Reshaping an antibody against a DUF1330 protein

The target is a DUF1330 domain-containing protein from Rhodobacterales: MTAYAVVTLNVTDPDMMARYREAAGPAMEKHGVTALHVSPAPKQIEGDGPVPQIIVLLTFPSREAAEAWNTDPEIADVRAMRQNAGESNIFLL

The starting binder is an antibody Fv: VH: EVQLVQSGAEVKKPGESLKISCKGSGYSFTKDFIGWVRQMPGKGLEWMGIIYFDSGGKRYSPSFQGQVTISADKSITTAYLQWSSLKASDTAMYYCAREAFGGNPDDLLLWGQGTLVTVSS VL: DIVMTQTPLSSPVTLGQPASISCRSSQSIKGFFGFEFLSWLQQRPGQPPRLLIYEVDKLASGVPDRFSGSGAGTDFTLKISRVEAEDVGVYYCMQDFLFETTFGGGTKVEIK

Folding the sequences together gives this model.
């Protein structure tokens, strides 16, 4: 059963984000992760909380694939790049 | 009202240092990125690099890494482009541009008026 | 590194006639998210650039609808349905995704 996640990104280190961008594709392919939608300019239509710079909708072949992607030791360095590039939150739906 | 205002034109000699500025006004730019673009006389646009006001985090184009310094002072919403030793080949128009992330699509890309730098003996 | 190649380099156009500008990237500009962040800029003589089109085919605020963008993958097109005198200038395609910005070489549109 296809699974979904919401990602919020607030970039503070553009150089690290560029390095992550180069490394992220192969890591996503390994686990069947694809982006359903990317918003570099999300609009807040309700509330007054902080608005992320970028919101991404991800799809996975399954919840197990999402968990594997998030814990795979072979791509831990790729996850670290994302975590060091700014503030990243991922919510599995 | 929302605008980027760059420092005035410069006439310099080879070997001199220079620091030009790009000030954002009309709202708080502290959560914005400022990019720098070079346009040599009669030539196209070249991306030089980008900086995030809040953190000072930056990235240079490979062609400009080590050639210039990009910096920012978020307290006055001003970004800077700096040379330690100018060359005649640095003669160009320099633009700053605000690249919006997490904002209104209508304001995706806002340009300063340009700063002409002339380096000649 | 992505190279953006524009054709033609110069486009002399009779007033009121269409113009078409091509931008080709050396490799697909779809990011690892699968989306294309291609823009078109207009630079009138003596002015800074301004945004015309973003995300391939979306008009920026205040841009007349005689401008349109299309394309995918490596091939992108800017069209002006009826060229007006104010459209004289140089047009650039621009790829920008997660802090990698590349410009095309520019296409000069002039009235003739």
């Amino acid at each position: 059963m296809t699974a979904y996640a919401v990602v919020t990104l607030n970039v503070t280190d553009p150089d690290m984000m560029a390095r992550y961008r180069e490394a992220a594709g192969p890591a996503m392919e390994k686990h069947g992760v694809t982006a359903l939608h990317v918003s570099p300019a999300p609009k807040q239509i309700e509330g007054d909380g902080p608005v992320p710079q970028i919101i991404v909708l991800l799809t996975f072949p399954s919840r197990e694939a999402a968990e594997a992607w998030n814990t795979d030791p072979e791509i831990a360095d790729v996850r670290a790049m994302r975590q060091n590039a700014g503030e990243s939150n991922i919510f599995l739906l | 009202e929302v605008q980027l205002v760059q420092s005035g034109a410069e006439v310099k000699k080879p070997g001199e240092s220079l620091k030009i500025s790009c000030k954002g006004s009309g709202y708080s730019f502290t959560k914005d990125f400022i990019g720098w673009v070079r346009q040599m006389p009669g030539k196209g646009l070249e991306w030089m690099g980008i900086i995030y006001f809040d953190s000072g985090g930056k990235r240079y184009s490979p062609s400009f890494q080590g050639q210039v310094t990009i910096s920012a002072d978020k307290s006055i919403t001003t970004a800077y482009l700096q040379w330690s030793s100018l060359k005649a080949s640095d003669t160009a128009m320099y633009y700053c541009a605000r690249e919006a992330f997490g904002g209104n699509p209508d304001d995706l890309l806002l340009w300063g008026q340009g700063t002409l730098v002339t380096v000649s003996s | 590194d992505i190279v953006m190649t524009q054709t033609p380099l110069s486009s002399p156009v009779t007033l009121g006639q269409p113009a078409s500008i091509s931008c080709r990237s050396s490799q697909s500009i779809k990011g690892f998210f699968g989306f294309e962040f291609l823009s078109w800029l207009q630079q009138r003589p003596g002015q800074p650039p301004r945004l015309l089109i973003y995300e391939v085919d979306k008009l920026a605020s205040g841009v007349p609808d005689r401008f349109s963008g299309s394309g995918a993958g490596t091939d992108f097109t800017l069209k002006i349905s009826r060229v007006e005198a104010e459209d004289v200038g140089v047009y650039y395609c621009m790829q920008d995704f997660l802090f990698e910005t590349t410009f095309g070489g520019g296409t000069k549109v002039e009235i003739k």

HC and LC mark the binder's heavy and light chain residues, and unprefixed residues are the target's. Numbering runs sequentially along each chain. All structures and outcomes here are model predictions, not laboratory measurements.

The site spans helix, strand and loop. At the start, the heavy chain's CDR-H1 and CDR-H2 loops gather around V11, T12 and P14, while CDR-H3 meets P40, Q53 and I54. On the light chain, CDR-L3 sits against M17 and R21, and the phenylalanines of CDR-L1 cover a nonpolar patch around M28, A35 and V38. The starting design serves as the current lead until a mutant displaces it.

1. The first mutant combines HC S55Q, HC R59F, LC F32Y and LC F35N. HC S55 hydrogen-bonds to the T12 backbone, HC R59 forms a salt bridge with D15, LC F32 lies against A24 and M28, and LC F35 spans A35 to V38. It underperforms by a wide margin in silico. No reliable pose emerges, so blaming lost charge pairing or nonpolar cover is guesswork.

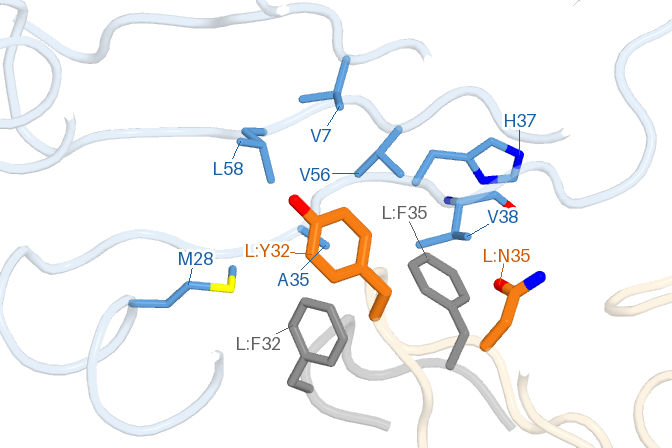
LC F32Y and LC F35N overlaid on the earlier pose near M28, A35 and V38, with old side chains gray, new ones orange and target residues blue. Here and below, any dashes link polar atoms that lie close in one sampled model; the text follows the consensus of the predictions, so the two can differ.

2. HC G57E replaces a glycine that grazes T12 and P14, and LC F33R replaces a ring resting on A35, V38 and V56. The pair underperforms heavily. Its placement is uncertain, but a charged arginine plausibly suits that greasy patch poorly.

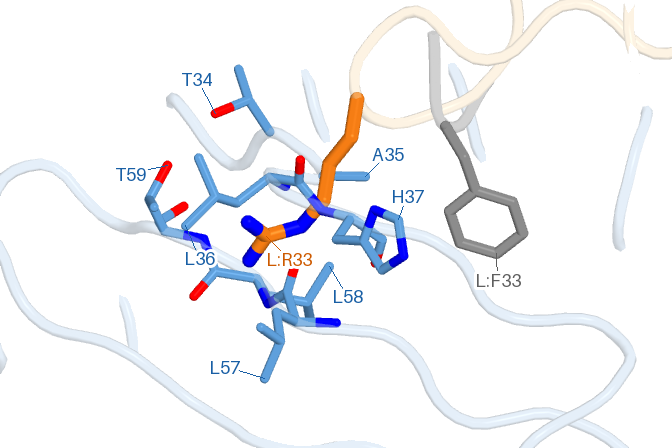
LC F33R overlaid on the earlier pose near A35, L36 and H37.

3. HC G102I alters a glycine whose backbone hydrogen-bonds to that of Q53, while LC F32L, LC F33M and LC F35N replace the rings over M28, A35 and V38. This mutant greatly underperforms and gives no trustworthy pose. Stripping CDR-L1 of so much aromatic surface may be responsible.

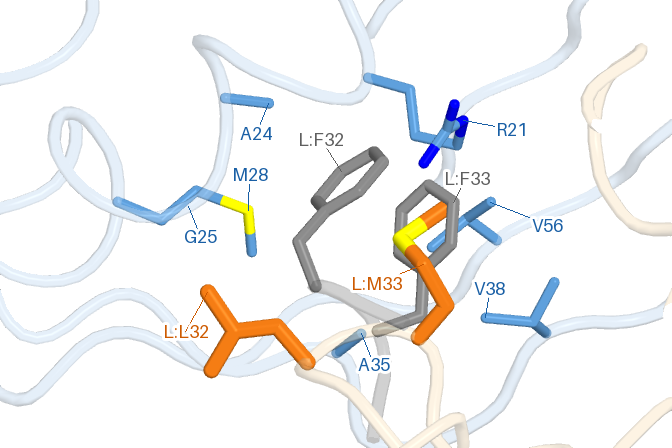
LC F32L and LC F33M near M28, A35 and V38.

4. Next come HC Y52F, HC R59K, HC G102R and HC G103H. The old residues respectively touch T12, pair with D15, bond to Q53 and brush A41 and P42. In silico, the mutant underperforms. The phenylalanine keeps T12 and the lysine keeps the salt bridge, but HC R102 finds no stable partner and LC F37 leaves V38. The CDR-H3 replacements seem the likelier cause.

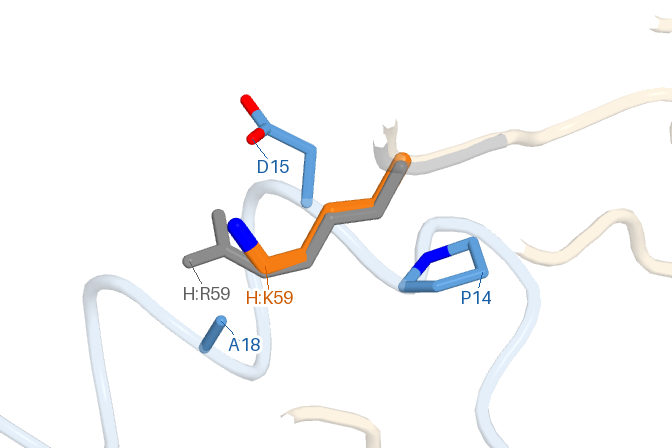
HC R59K beside P14, D15 and A18.

5. LC G34P in CDR-L1 and LC D57S in CDR-L2 change residues with no lasting target contact. The mutant outperforms the start and becomes the current lead, carrying both replacements forward. LC P34 now rests on A35 and L36, while LC S57 stays clear of the target. The loop shifts, taking LC F32 toward G25 and E29 and LC F33 off V56. Proline may stiffen the loop while adding nonpolar contact.

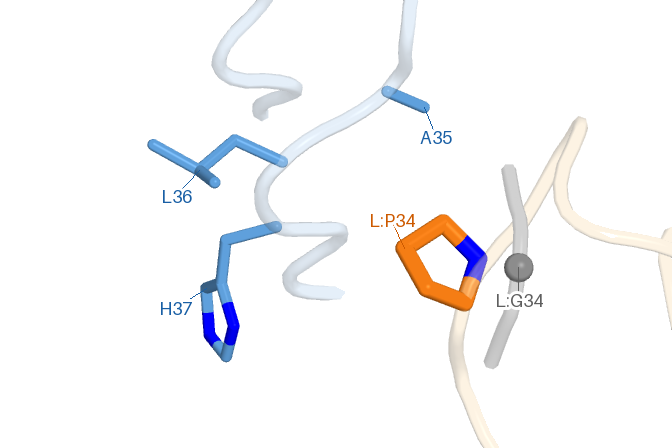
LC G34P beside A35, L36 and H37.

6. LC F33D and LC F99T put polar groups in place of rings, the first lying on V38 and the second on V11, P14 and M17. The result falls far short of the current lead. LC D33 turns to form a salt bridge with R21, and LC T99 loses V11. The new charge pair apparently cannot repay the lost hydrophobic packing.

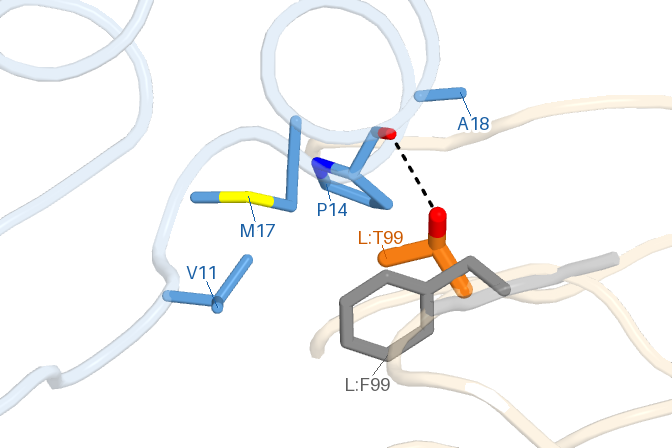
LC F99T near V11, P14 and M17.

7. This mutant carries HC R59H, HC G102Q, LC F32T and LC P34W. In that order, the old residues pair with D15, skim P40 and Q53, touch G25 and E29, and cover A35 and L36. It underperforms in silico. HC H59 trades the salt bridge for a hydrogen bond, LC T32 hardly reaches the target, and LC W34 moves to R21. Any of these changes could contribute.

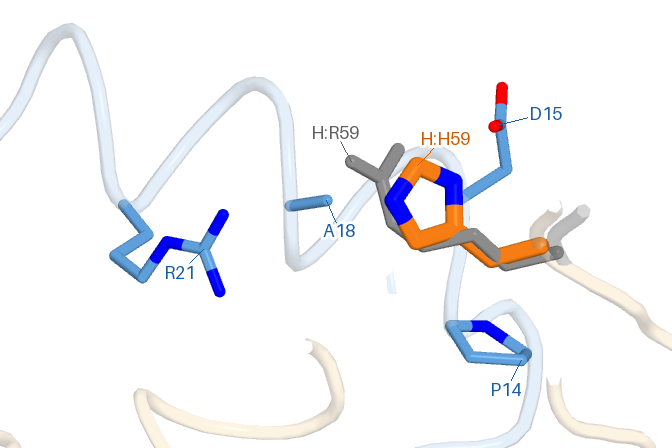
HC R59H near P14, D15 and A18.

8. LC F32W and LC L98F enlarge side chains that touch G25 and E29, and R21, respectively. The mutant comes out about level, so neither is kept. The tryptophan bonds to the R21 backbone and spreads over A24, G25, M28 and A35, while LC F98 adds I54. These extra contacts bring no clear predicted gain.

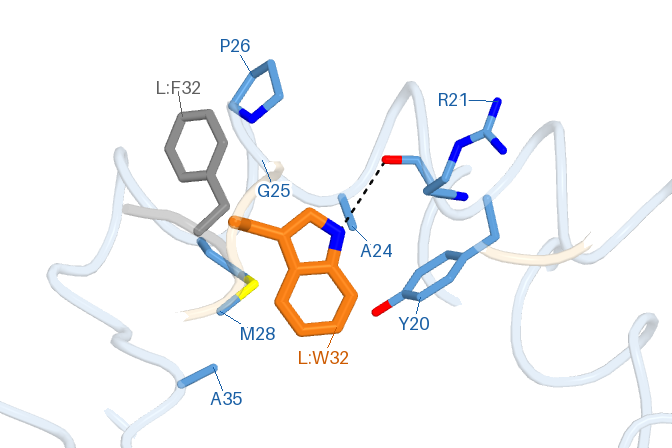
LC F32W among R21, A24, G25, M28 and A35.

9. HC G57N and HC R59N change the glycine near T12 and the partner of D15, while LC F32R and LC F35A replace the rings on G25 and V38. Together they underperform severely. HC N57 bonds to the T12 backbone, but the D15 salt bridge is gone. LC R32 pairs with E22 while sitting near the positive R21. Poorer charge matching and a smaller side chain on V38 may outweigh the gains.

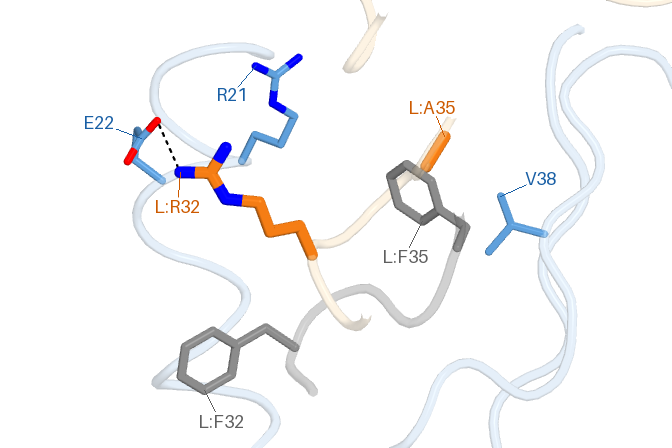
LC F32R and LC F35A near R21, E22 and V38, with the old binder overlaid on the new pose.

10. Here the replacements are HC K58M, HC F101I, LC F35V and LC F97Y. The lysine only skirts D13 to D15, while the rings contact P40 and I54, V38, and R21 in turn. Performance is essentially unchanged, and the current lead stays. HC I101 loses P40 but holds I54, LC V35 holds V38, and LC Y97 holds R21. These positions seem to accept other largely hydrophobic shapes.

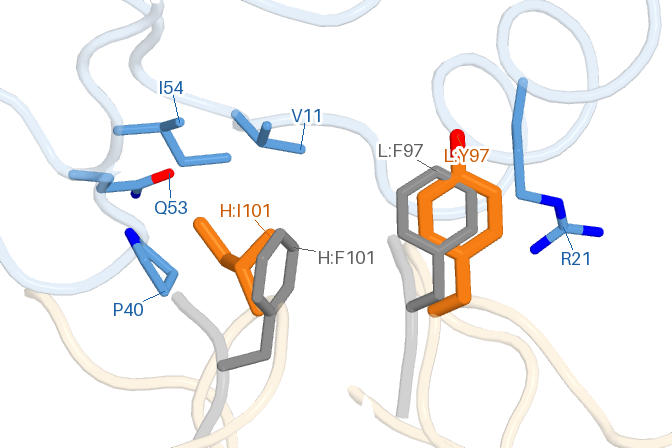
HC F101I and LC F97Y near R21, P40 and I54.

11. HC G57H, HC R59N, LC F35W and LC F99P affect the glycine near T12, the D15 salt bridge, the ring on V38 and the ring on V11, P14 and M17. The mutant underperforms sharply, with no dependable pose. Losing the arginine may hurt, and proline could distort CDR-L3.

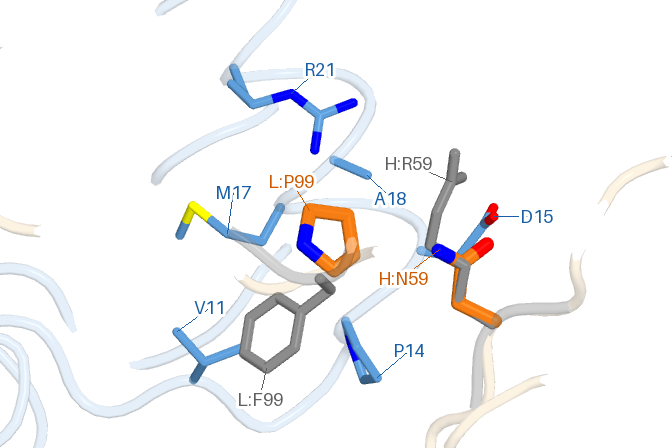
LC F99P and HC R59N overlaid on the earlier pose near V11, P14, D15 and M17.

12. HC F33I, HC I50L and LC F99V rework the cluster around P14, where both rings also reach V11. They come with HC D106L, at a position without stable target contact. In silico, this set trails the current lead by a long way. HC L50 keeps P14, but HC I33 disengages and LC V99 loses V11, while HC Y52 slides from T12 onto V11 and P14. The smaller side chains probably underfill this surface.

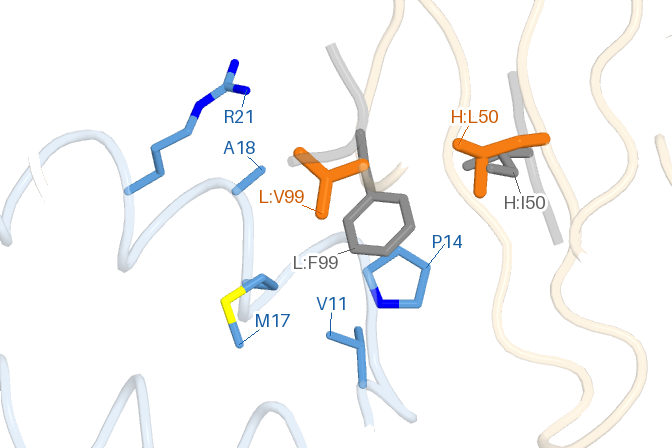
LC F99V and HC I50L near V11, P14 and M17.

13. LC F32Y and LC F33W change the rings on G25 and V38, while LC L98F and LC E100S change neighbors of R21, including its salt bridge partner. The mutant roughly ties and is not retained. LC Y32 touches G25 and P26, LC W33 adds M28 and A35, and LC F98 adds M17 and I54. LC S100 only grazes R21, so broader packing may be offsetting the lost charge pair.

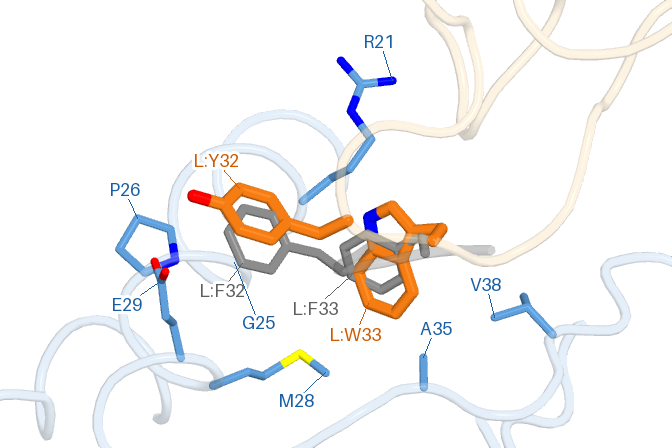
LC F32Y and LC F33W near G25, P26, M28 and V38.

14. HC Y52M replaces a tyrosine that, in the current lead, leans on T12 and hydrogen-bonds to Q53. Alongside it, LC F97Y alters a ring on R21. The pair underperforms. HC M52 makes only glancing contact, and LC Y97 stays on R21 without the backbone hydrogen bond. Since LC F97Y is tolerated in mutant 10, the methionine is the likelier cause.

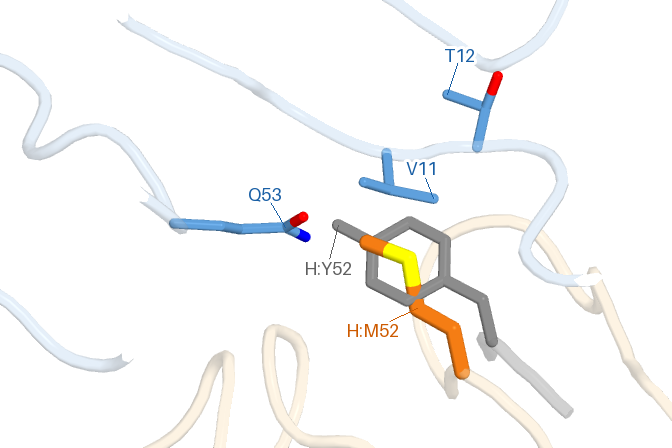
HC Y52M near V11, T12 and Q53.

15. LC P34G and LC S57D restore the starting residues, joined by HC N104S and HC L109G in CDR-H3. Of the old residues, only the proline steadily touches the target, at A35 and L36. This mutant underperforms in silico. That contact vanishes and LC F33 returns to V56. This fits a useful role for the proline, though the other replacements prevent a clean test.

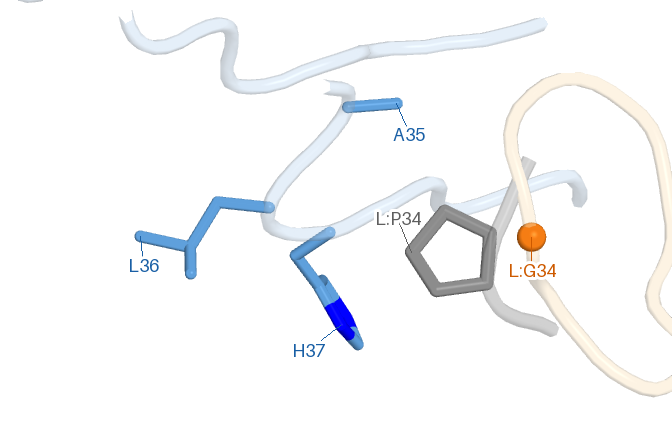
LC P34G beside A35, L36 and H37.

16. LC F32Y, LC F33Y and LC F99Y add hydroxyls to the rings on G25, V38 and the P14 patch, and LC F97I replaces a ring on R21. The current lead outperforms this combination. Those contacts persist and LC Y99 even bonds to Q53, but HC F101 leaves P40 and LC E100 packs less closely with R21. The contacts offer no clear explanation, although burying hydroxyls may carry a cost.

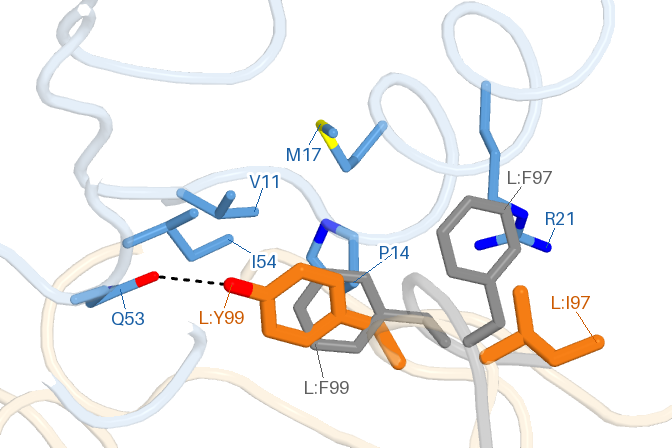
LC F99Y and LC F97I near P14, M17, R21 and Q53.

17. HC F53P changes a CDR-H2 residue with no persistent target contact. With it come LC F32Y at G25 and E29, LC F35Y at V38, and LC E100D at the R21 salt bridge. The mutant outperforms in silico, and all its replacements pass into the current lead. LC Y32 hydrogen-bonds to E29, LC Y35 extends to P40, and LC F33 gains M28. LC D100 keeps the salt bridge despite lying near the negative E22. The tyrosines plausibly suit the patch's edges, but no replacement is tested alone, and earlier mutants with LC F32Y show no gain.

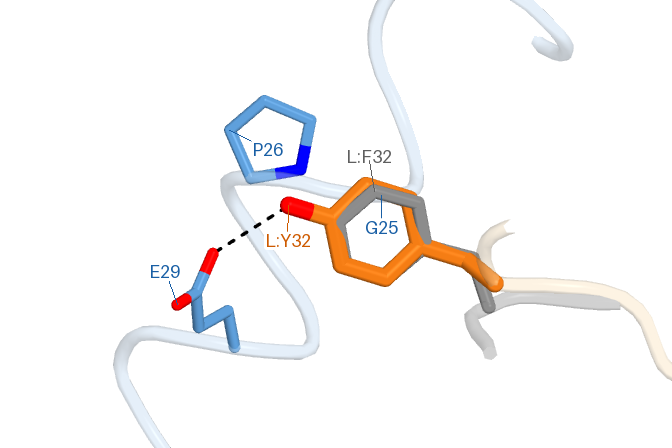
LC F32Y beside G25, P26 and E29.

18. HC G57K replaces the glycine skimming T12 and P14, and LC F33W enlarges the ring on M28 and V38. The outcome is about even, leaving the current lead in place. The lysine reaches D13, while the tryptophan keeps V38 and exchanges M28 for R21, apparently with little net effect.

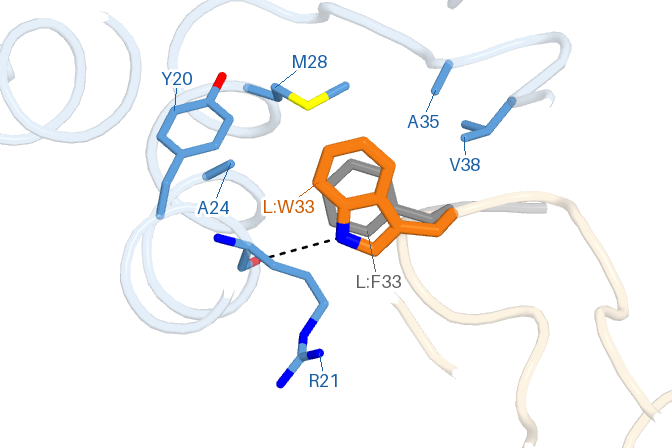
LC F33W near R21, M28 and V38.

The best design overall is mutant 17: VH: EVQLVQSGAEVKKPGESLKISCKGSGYSFTKDFIGWVRQMPGKGLEWMGIIYPDSGGKRYSPSFQGQVTISADKSITTAYLQWSSLKASDTAMYYCAREAFGGNPDDLLLWGQGTLVTVSS VL: DIVMTQTPLSSPVTLGQPASISCRSSQSIKGYFPYEFLSWLQQRPGQPPRLLIYEVSKLASGVPDRFSGSGAGTDFTLKISRVEAEDVGVYYCMQDFLFDTTFGGGTKVEIK

It carries HC F53P, LC F32Y, LC G34P, LC F35Y, LC D57S and LC E100D. It far outperforms the start in silico, and its interface is predicted with moderate confidence.

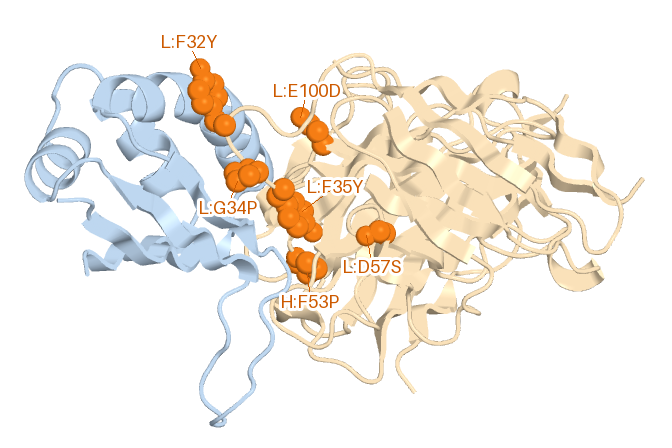
The final complex, with the target pale blue, the binder pale orange and side chains that differ from the start as orange spheres.

The predictions favor a binder that covers both nonpolar patches of this target. Around V11, P14 and M17, that means phenylalanines at HC 33 and LC 99, with the ring of HC Y52 on neighboring T12. Around M28, A35, L36 and V38, it means a hydrophobic aromatic at LC 33 and proline at LC 34. Tyrosines at LC 32 and LC 35 fit the margins, reaching E29 and P40, though their individual value is unresolved.

The favored designs also pair HC R59 with D15 and an acidic LC 100 with R21, although the latter seems dispensable when packing grows nearby. HC 101, LC 97 and LC 98 appear to tolerate some other bulky, mostly nonpolar residues. With the caution that every mutant mixes replacements, the predictions argue against charge at LC 33, small side chains at HC 33 or LC 99, loss of the positive charge at HC 59, and bulky substitutes for HC G102.